Side-chain choices for a minibinder against Thermoprotei acetyl-CoA synthetase

The binder covers a helical face of this acetyl-CoA synthetase from Thermoprotei, along with a bit of strand and the neighbouring loops. Leucine, proline and tyrosine side chains offer nonpolar surface there, with several acidic residues among them.

The target sequence is: MGTLDIYKVVESIPEVQNSMAIEAYDNLILYVVLKGNLTLDESLKQKIKDKMRQELGPYFIPNYIIQVPDIPLTLNFKKLEVPVKKILMGWDINKAVRIDSISNLDAFYTLMELSKPVIEEIKRKKNVNFY

The starting binder, 89 residues long, is: MSKAERQTKTVDEKKEELEKLDSEEEKIKAFLELAEILREFAKELGFKNAKSFDKILSRSEKKAKNEADAERGAKYGVIIFRIYLKENQ

Computed backbone of the complex, before any changes:
């Protein structure tokens, strides 16, 4: 099952404008861009999880849902999935991506900053050895 | 209405006013002013993410050289303010 199946389901939800799914440290992390001035509250998180469970099955319920203002894209407007995954897994940014290959650099840095608390929590819970 | 709710309304209104300005120079100036207001409100409300917020705003300010960047900076700033408000209250 690819990320495209996830995006079809998640982006069918009226409140969701865009999304990106990343698997890191055995956790499924779902980034969402919400419409208008909406903020991701617990009710909306549950609505998203319920929709994903119903349409995709229990293995595709996200462990974390993170609201971001935008999804980072390549110069060809593809979601920046692999570079984001590498960085979340500890790669130096300069080794994971060429900065010049990102069309919306503000979205990239903002997403990475918003991800930090979630990654810290994942590492703490799993006690994964990081050097 | 709580202090946080009034401050959120204020920054929403300033973003909307910015979007209606006619000139690029005015939009850039309005964004720089909004960024300082966002920092002040984050301090007043005791945001735990204040350093992270400042980093995001500073990056947006450096890139705000045209109408599109100023509008995006204002949009991101207000969205991030709301996200951090929910996480830090």
């Amino acid at each position: 099952m690819g990320t495209l199946d996830i995006y079809k389901v998640v982006e069918s939800i009226p409140e969701v404008q865009n999304s990106m799914a990343i698997e890191a440290y055995d956790n499924l992390i779902l980034y969402v861009v919400l419409k208008g001035n909406l903020t991701l509250d617990e009710s909306l998180k549950q609505k998203i999880k319920d929709k994903m469970r119903q349409e995709l099955g229990p293995y595709f319920i996200p462990n974390y849902i993170i609201q971001v203002p935008d999804i980072p894209l390549t110069l060809n407007f593809k979601k920046l999935e692999v570079p984001v995954k590498k960085i979340l897994m500890g790669w130096d940014i300069n080794k994971a991506v060429r900065i010049d290959s990102i069309s919306n650099l503000d979205a990239f840095y903002t997403l990475m900053e918003l991800s930090k608390p979630v990654i810290e929590e994942i590492k703490r819970k799993k006690n994964v050895n990081f050097y | 209405m709580s202090k946080a709710e009034r401050q959120t309304k204020t920054v929403d209104e300033k973003k909307e006013e910015l979007e209606k300005l006619d000139s690029e120079e005015e939009k850039i100036k309005a964004f720089l002013e909004l960024a300082e207001i966002l920092r002040e409100f984050a301090k007043e409300l005791g945001f735990k993410n204040a350093k992270s917020f400042d980093k995001i705003l500073s990056r947006s300010e450096k890139k705000a050289k045209n109408e599109a960047d100023a509008e995006r900076g204002a949009k991101y700033g207000v969205i991030i303010f709301r996200i951090y408000l929910k996480e830090n209250q």

All structures and binding changes described here are computational predictions, and none has been checked by experiment.

The binder meets the target with its third and fourth helices. Helix 3 lies along target Asp106, Tyr109 and Glu113, while helix 4 covers target Pro69 and Leu114 and reaches the loop around Asn37. Each step mutates the current lead, the best binder so far, which at first is the starting design.

Step 1 tries Ile56Lys/Ile79Phe/Arg82Ile/Tyr84Glu, and computed binding goes down sharply. In the current lead, these binder residues touch target Glu113, Pro69, Asn37 and Leu114, respectively. The variant cannot be placed reliably on the target, so its contacts are unknown. A charge beside Leu114 and the loss of Arg82's hydrogen bond to Asn37 are plausible costs, but the four mutations cannot be separated.

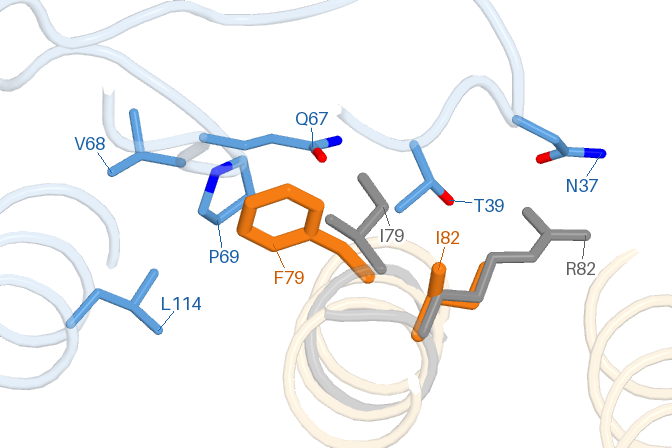
Ile79Phe and Arg82Ile are overlaid on the earlier pose, with old side chains gray, new ones orange and target residues, including Asn37 and Pro69, blue. Only one of the repeated predictions is pictured each time, with dashes for its possible hydrogen bonds; the text follows the consensus of the predictions, so the two can differ.

Step 2, Arg82Glu in helix 4, is predicted to destabilize the complex severely. The arginine rests against target Asn37 and hydrogen-bonds to it, whereas the glutamate lies against target Thr39. Gains elsewhere, including a hydrogen bond from binder Lys15 to Asn37, do not compensate. This target loop also carries Asp41, so it may suit a long, positive hydrogen-bond donor better than an acid.

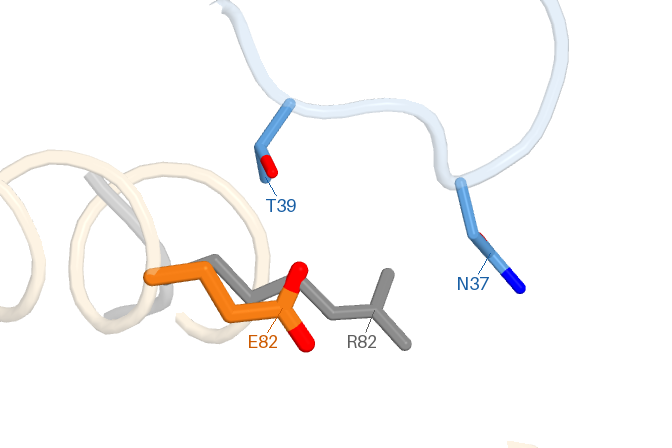
Arg82Glu is shown beside target Asn37 and Thr39.

In step 3, Tyr76Trp underperforms in silico. Both rings sit on helix 4 against target Pro69, Asp70, Asp106 and Ala107, but only tyrosine hydrogen-bonds to Asp70. Binder Ile79 and Ile80 also lose some packing, and Lys55 loses its salt bridge to target Glu113. The tyrosine hydroxyl probably matters, and the larger indole may unsettle its neighbours.

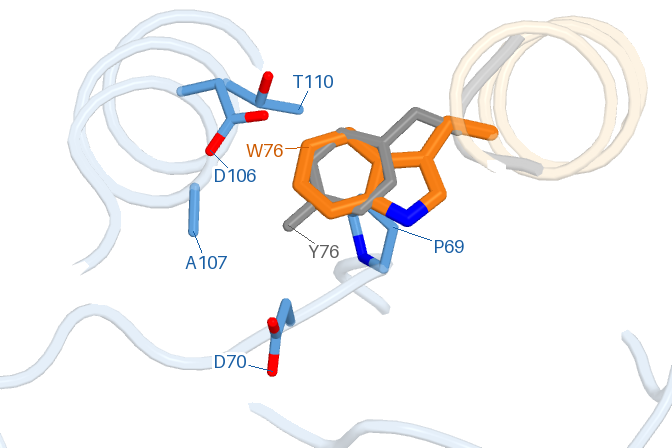
Tyr76Trp is shown among target Pro69, Asp70, Asp106 and Ala107.

Step 4 makes Ile80Glu, which is predicted to impair binding greatly. The isoleucine projects from the middle of helix 4 onto target Pro69, Thr110 and Leu114, and the glutamate variant has no dependable bound arrangement. A carboxylate in this largely nonpolar patch would shed water without finding a positive partner, which is the likely problem.

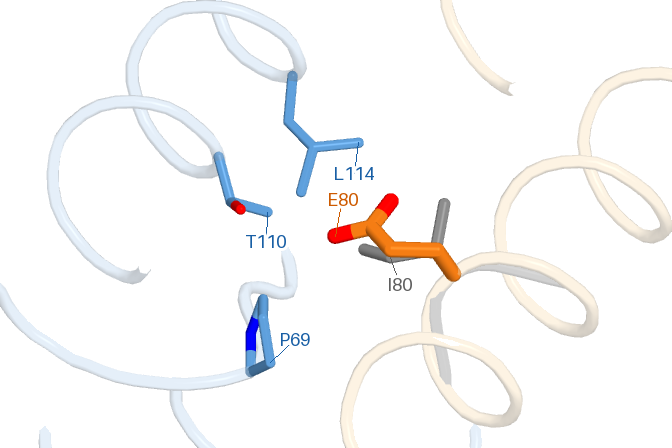
Ile80Glu is overlaid on the earlier pose near target Pro69, Thr110 and Leu114.

With Ser52Lys in step 5, computed binding falls steeply. The helix 3 serine hydrogen-bonds to target Glu113, while the lysine touches that residue without forming a hydrogen bond or salt bridge. Opposite charges need suitable geometry to pair, and the short hydroxyl side chain seems to fit this spacing better.

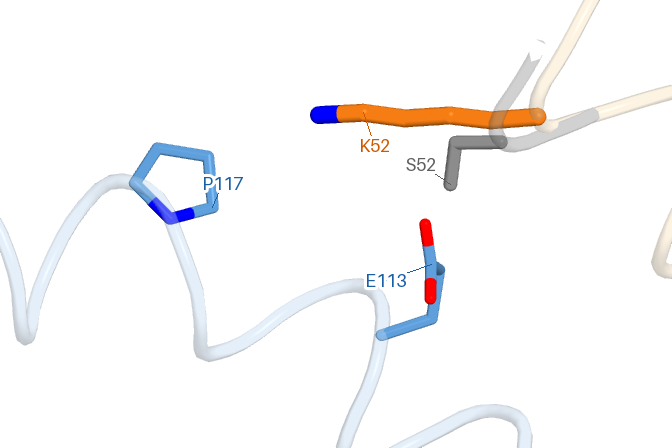
Ser52Lys is shown with target Glu113 and Pro117.

Step 6 combines Asp69Glu/Ile79Lys/Lys86Ala/Asn88Ala, all in helix 4, and is predicted to diminish binding drastically. Binder Asp69 and Asn88 have no persistent target contacts to lose, while Ile79 covers target Pro69 and Lys86 touches target Leu40. The variant's position on the target is uncertain. Lysine may be a poor partner for the proline ring, though that mutation is not tested alone.

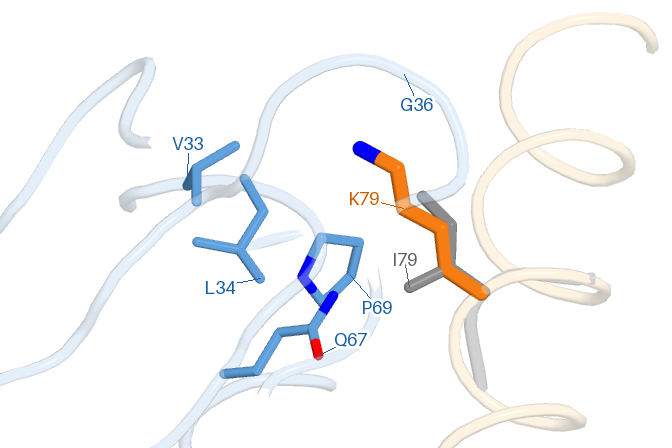
Ile79Lys is overlaid on the earlier pose near target Gln67 and Pro69.

Step 7, Ile56Val/Lys63Ser/Arg72Met/Ile79Ser, underperforms by a wide margin in silico. On helix 3, Val56 keeps the contact with target Glu113, and Ser63 replaces packing against target Asp106 with a hydrogen bond. On helix 4, Met72 gives up the arginine's salt bridge to Asp106, and Ser79 only grazes target Pro69. Binder Lys55 loses its salt bridge too, so weaker charge pairing and thinner packing may both contribute.

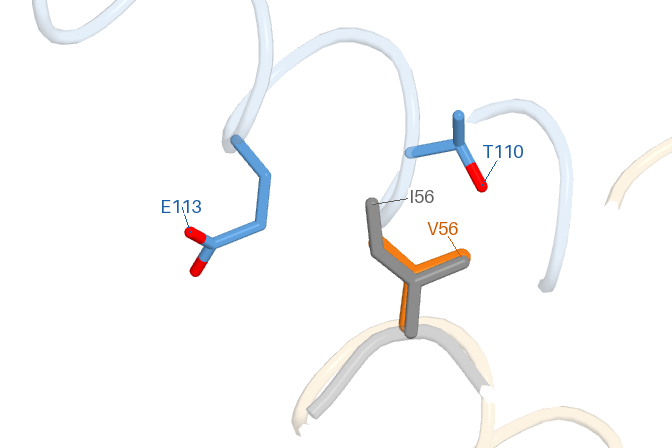
Ile56Val is shown next to target Thr110 and Glu113.

Step 8 tries Lys86Ala, and computed binding is essentially unchanged. The lysine, near the end of helix 4, leans on target Leu40, whereas alanine just brushes target Thr39. Binder Lys63 meanwhile gains a salt bridge to target Asp106. The Lys86 contact looks dispensable, but removing it brings no advantage, so the starting design remains the current lead.

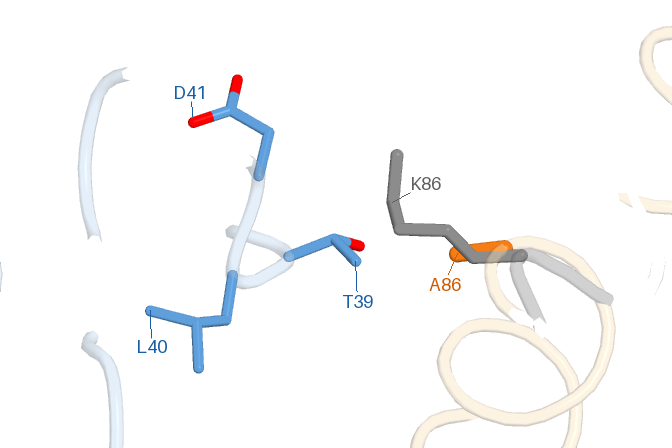
Lys86Ala is shown by target Thr39, Leu40 and Asp41.

In step 9, Lys63Ser/Arg72Lys/Tyr76Met/Tyr84Arg is predicted to destabilize the complex strongly. The first three binder positions all contact target Asp106 in the current lead, and Tyr84 covers target Leu114. No trustworthy pose emerges for the variant. Methionine cannot reproduce Tyr76's ring or its hydrogen bond to target Asp70, which is one possible cost among several.

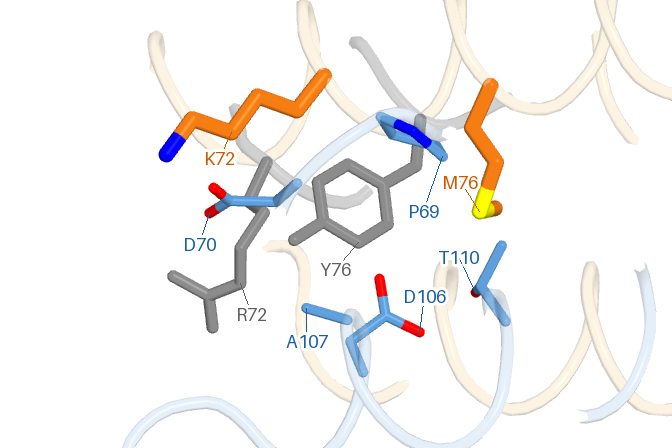
Tyr76Met and Arg72Lys are shown with target Pro69, Asp70 and Asp106.

Step 10, Arg59Phe in helix 3, is predicted to improve binding. The arginine contacts only target Tyr109, while phenylalanine spreads across Leu105, Asp106 and Tyr109. The arginine has no salt bridge to give up, and a flat nonpolar ring probably covers this part of the target helix better. The gain comes even though binder Lys55 loses its salt bridge to target Glu113. This variant becomes the current lead.

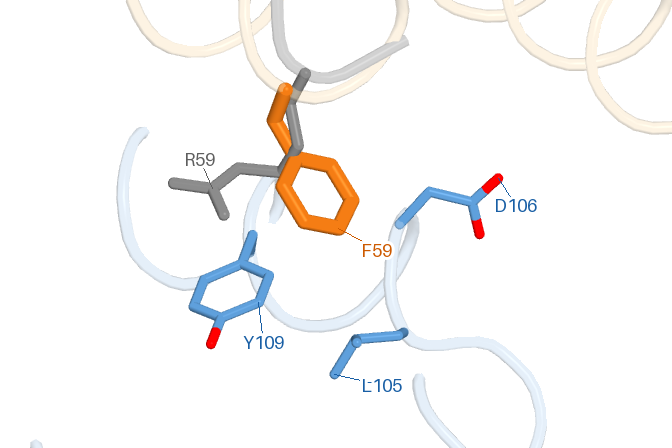
Arg59Phe is shown against target Leu105, Asp106 and Tyr109.

Step 11 adds Gly73Val, and computed binding drops far below that of the current lead. The helix 4 glycine makes no lasting target contact, and valine scarcely reaches target Asp106. Neighbouring binder Arg72 loses its packing on Asp106, although Lys55 regains its salt bridge. Crowding by the branched side chain is possible, but the contacts do not explain so large a drop.

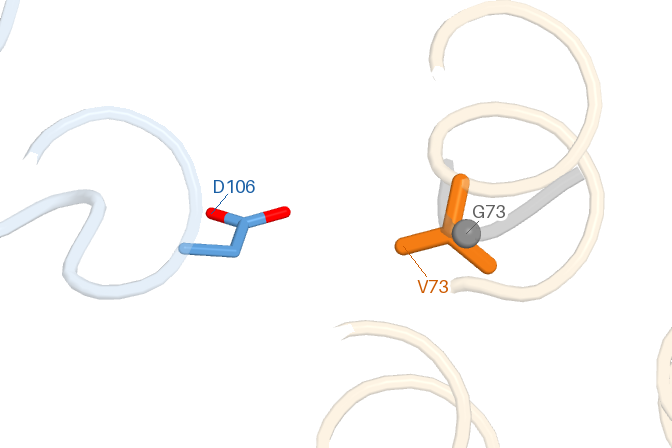
Gly73Val is shown near target Asp106.

Step 12 brings Lys55Arg/Phe59Tyr/Arg82Glu/Tyr84Leu and is predicted to impair binding severely. In the current lead, binder Lys55 sits near target Lys116, Phe59 covers the Leu105 patch, Arg82 lies on Asn37 and Thr39, and Tyr84 meets Leu114. The variant's pose is too uncertain to give new contacts. Arg82Glu is a reasonable suspect given step 2, though the others may add to the loss.

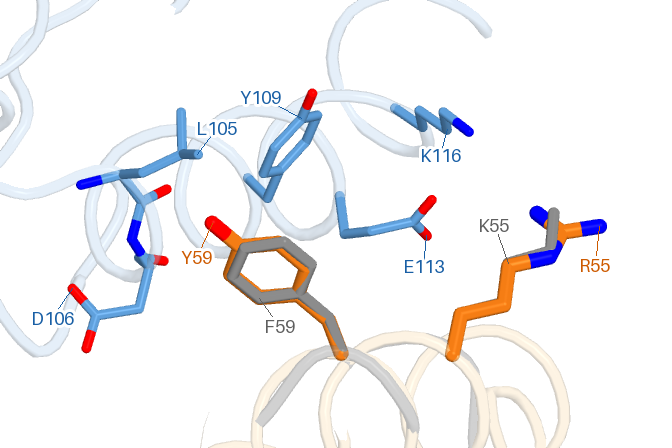
Phe59Tyr and Lys55Arg are overlaid on the earlier pose near target Leu105, Tyr109, Glu113 and Lys116.

In step 13, Arg72Tyr heavily underperforms the current lead in silico. The arginine lies against target Asp106 and forms a salt bridge with it, whereas the tyrosine hydrogen-bonds to target Asp70. Binder Tyr76 loses its own bond to Asp70 and bonds to the backbone of target Asp106 and Ala107 instead. Even a new salt bridge from binder Lys63 to Asp106 does not compensate, suggesting that the particular arrangement of Arg72 and Tyr76 matters.

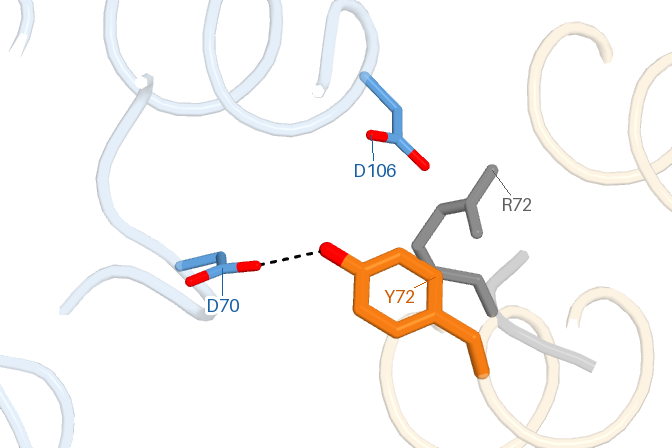
Arg72Tyr is shown with target Asp70 and Asp106.

Step 14, Lys55Arg/Ile56Tyr/Phe59Ile/Ile83Asn, is predicted to diminish binding greatly. The binder shifts on the target, with Arg55 now on target Tyr109 and Tyr56 still on target Thr110 and Glu113. Ile59 misses target Leu105, and Asn83 gives up the packing on target Gln67. The Arg72 salt bridge and Tyr76 hydrogen bond also disappear, so the cost may partly come from displacing binder residues that are not mutated.

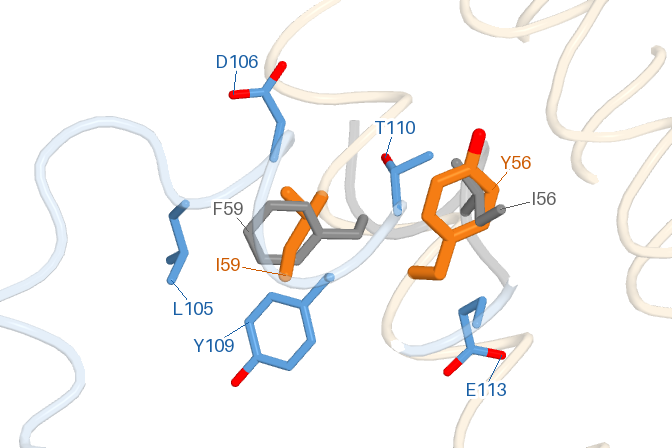
Phe59Ile and Ile56Tyr are shown along target Leu105, Tyr109, Thr110 and Glu113.

Step 15 tries Leu32Lys/Lys55Arg/Ile79Thr/Ile80Val, and computed binding goes up. Like the lysine before it, Arg55 sits near the positive target Lys116, but it also lies against target Glu113 and forms a salt bridge with it. Thr79 keeps the contact with target Pro69, and Val80 touches target Leu114 where isoleucine touched Pro69 and Thr110. Position 32, in helix 2, has no steady contact either way. The salt bridge is an appealing explanation, but no variant isolates it. All four mutations pass into the current lead.

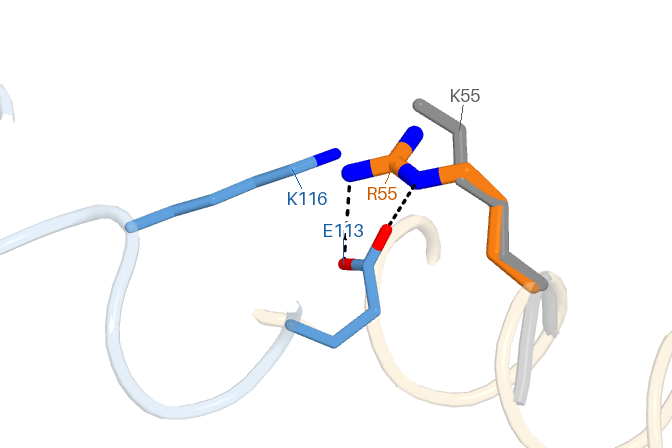
Lys55Arg is shown beside target Glu113 and Lys116.

Step 16 makes Arg55Asn/Phe59Ile/Arg82Ser/Tyr84Val, which is predicted to destabilize the complex substantially. Asn55 loses the salt bridge to target Glu113, and Ile59 no longer reaches target Leu105. Ser82 leaves target Asn37 and only skims Thr39, while Val84 loses target Leu114. Every replacement is smaller, so the loss probably reflects reduced contact across both helices.

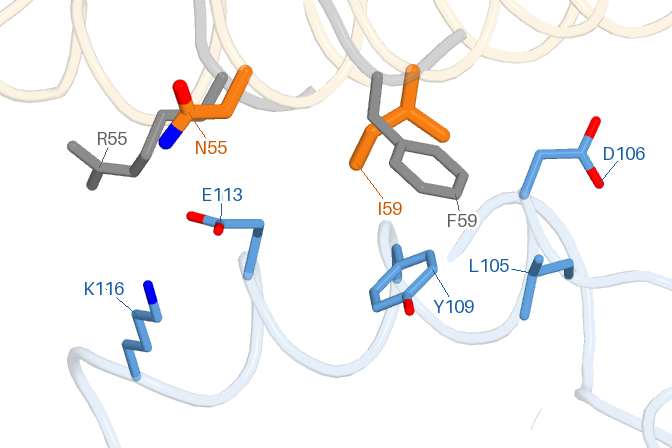
Phe59Ile and Arg55Asn are shown with target Leu105, Tyr109 and Glu113.

The best design overall comes from step 15 and carries Leu32Lys/Lys55Arg/Arg59Phe/Ile79Thr/Ile80Val. It outperforms the starting design in silico, and its interface is modelled with confidence.

Its sequence is: MSKAERQTKTVDEKKEELEKLDSEEEKIKAFKELAEILREFAKELGFKNAKSFDRILSFSEKKAKNEADAERGAKYGVTVFRIYLKENQ

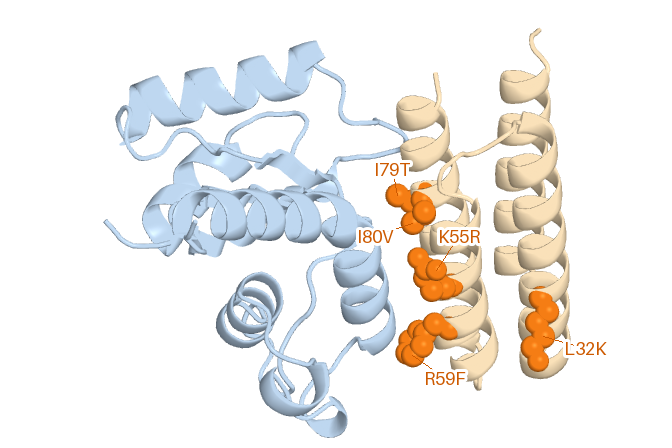
The final complex is shown with the target pale blue, the binder pale orange and the side chains that differ from the start as orange spheres.

On binder helix 3, the predictions favor phenylalanine at 59 over target Leu105 and Tyr109, the only gain traced to a single mutation. Facing target Glu113, they favor a short hydrogen-bonding serine at 52 and, less certainly, a salt-bridging arginine at 55. On helix 4, they favor arginine at 72 for target Asp106, tyrosine at 76 for target Pro69 and Asp70, and arginine at 82 for the target's Asn37 loop. The best design also keeps nonpolar or aromatic side chains at 80, 83 and 84 around target Leu114. Threonine at 79 is acceptable in that combination, and Lys86 appears optional.

The predictions argue against glutamate at binder position 80 or 82, lysine at 52, tyrosine at 72, valine at 73 and, less strongly, tryptophan at 76. Although this surface carries several acids, positive charge alone is not enough in these models: the favored binder pairs with the acids where its side chains fit and covers the patches between them with nonpolar groups.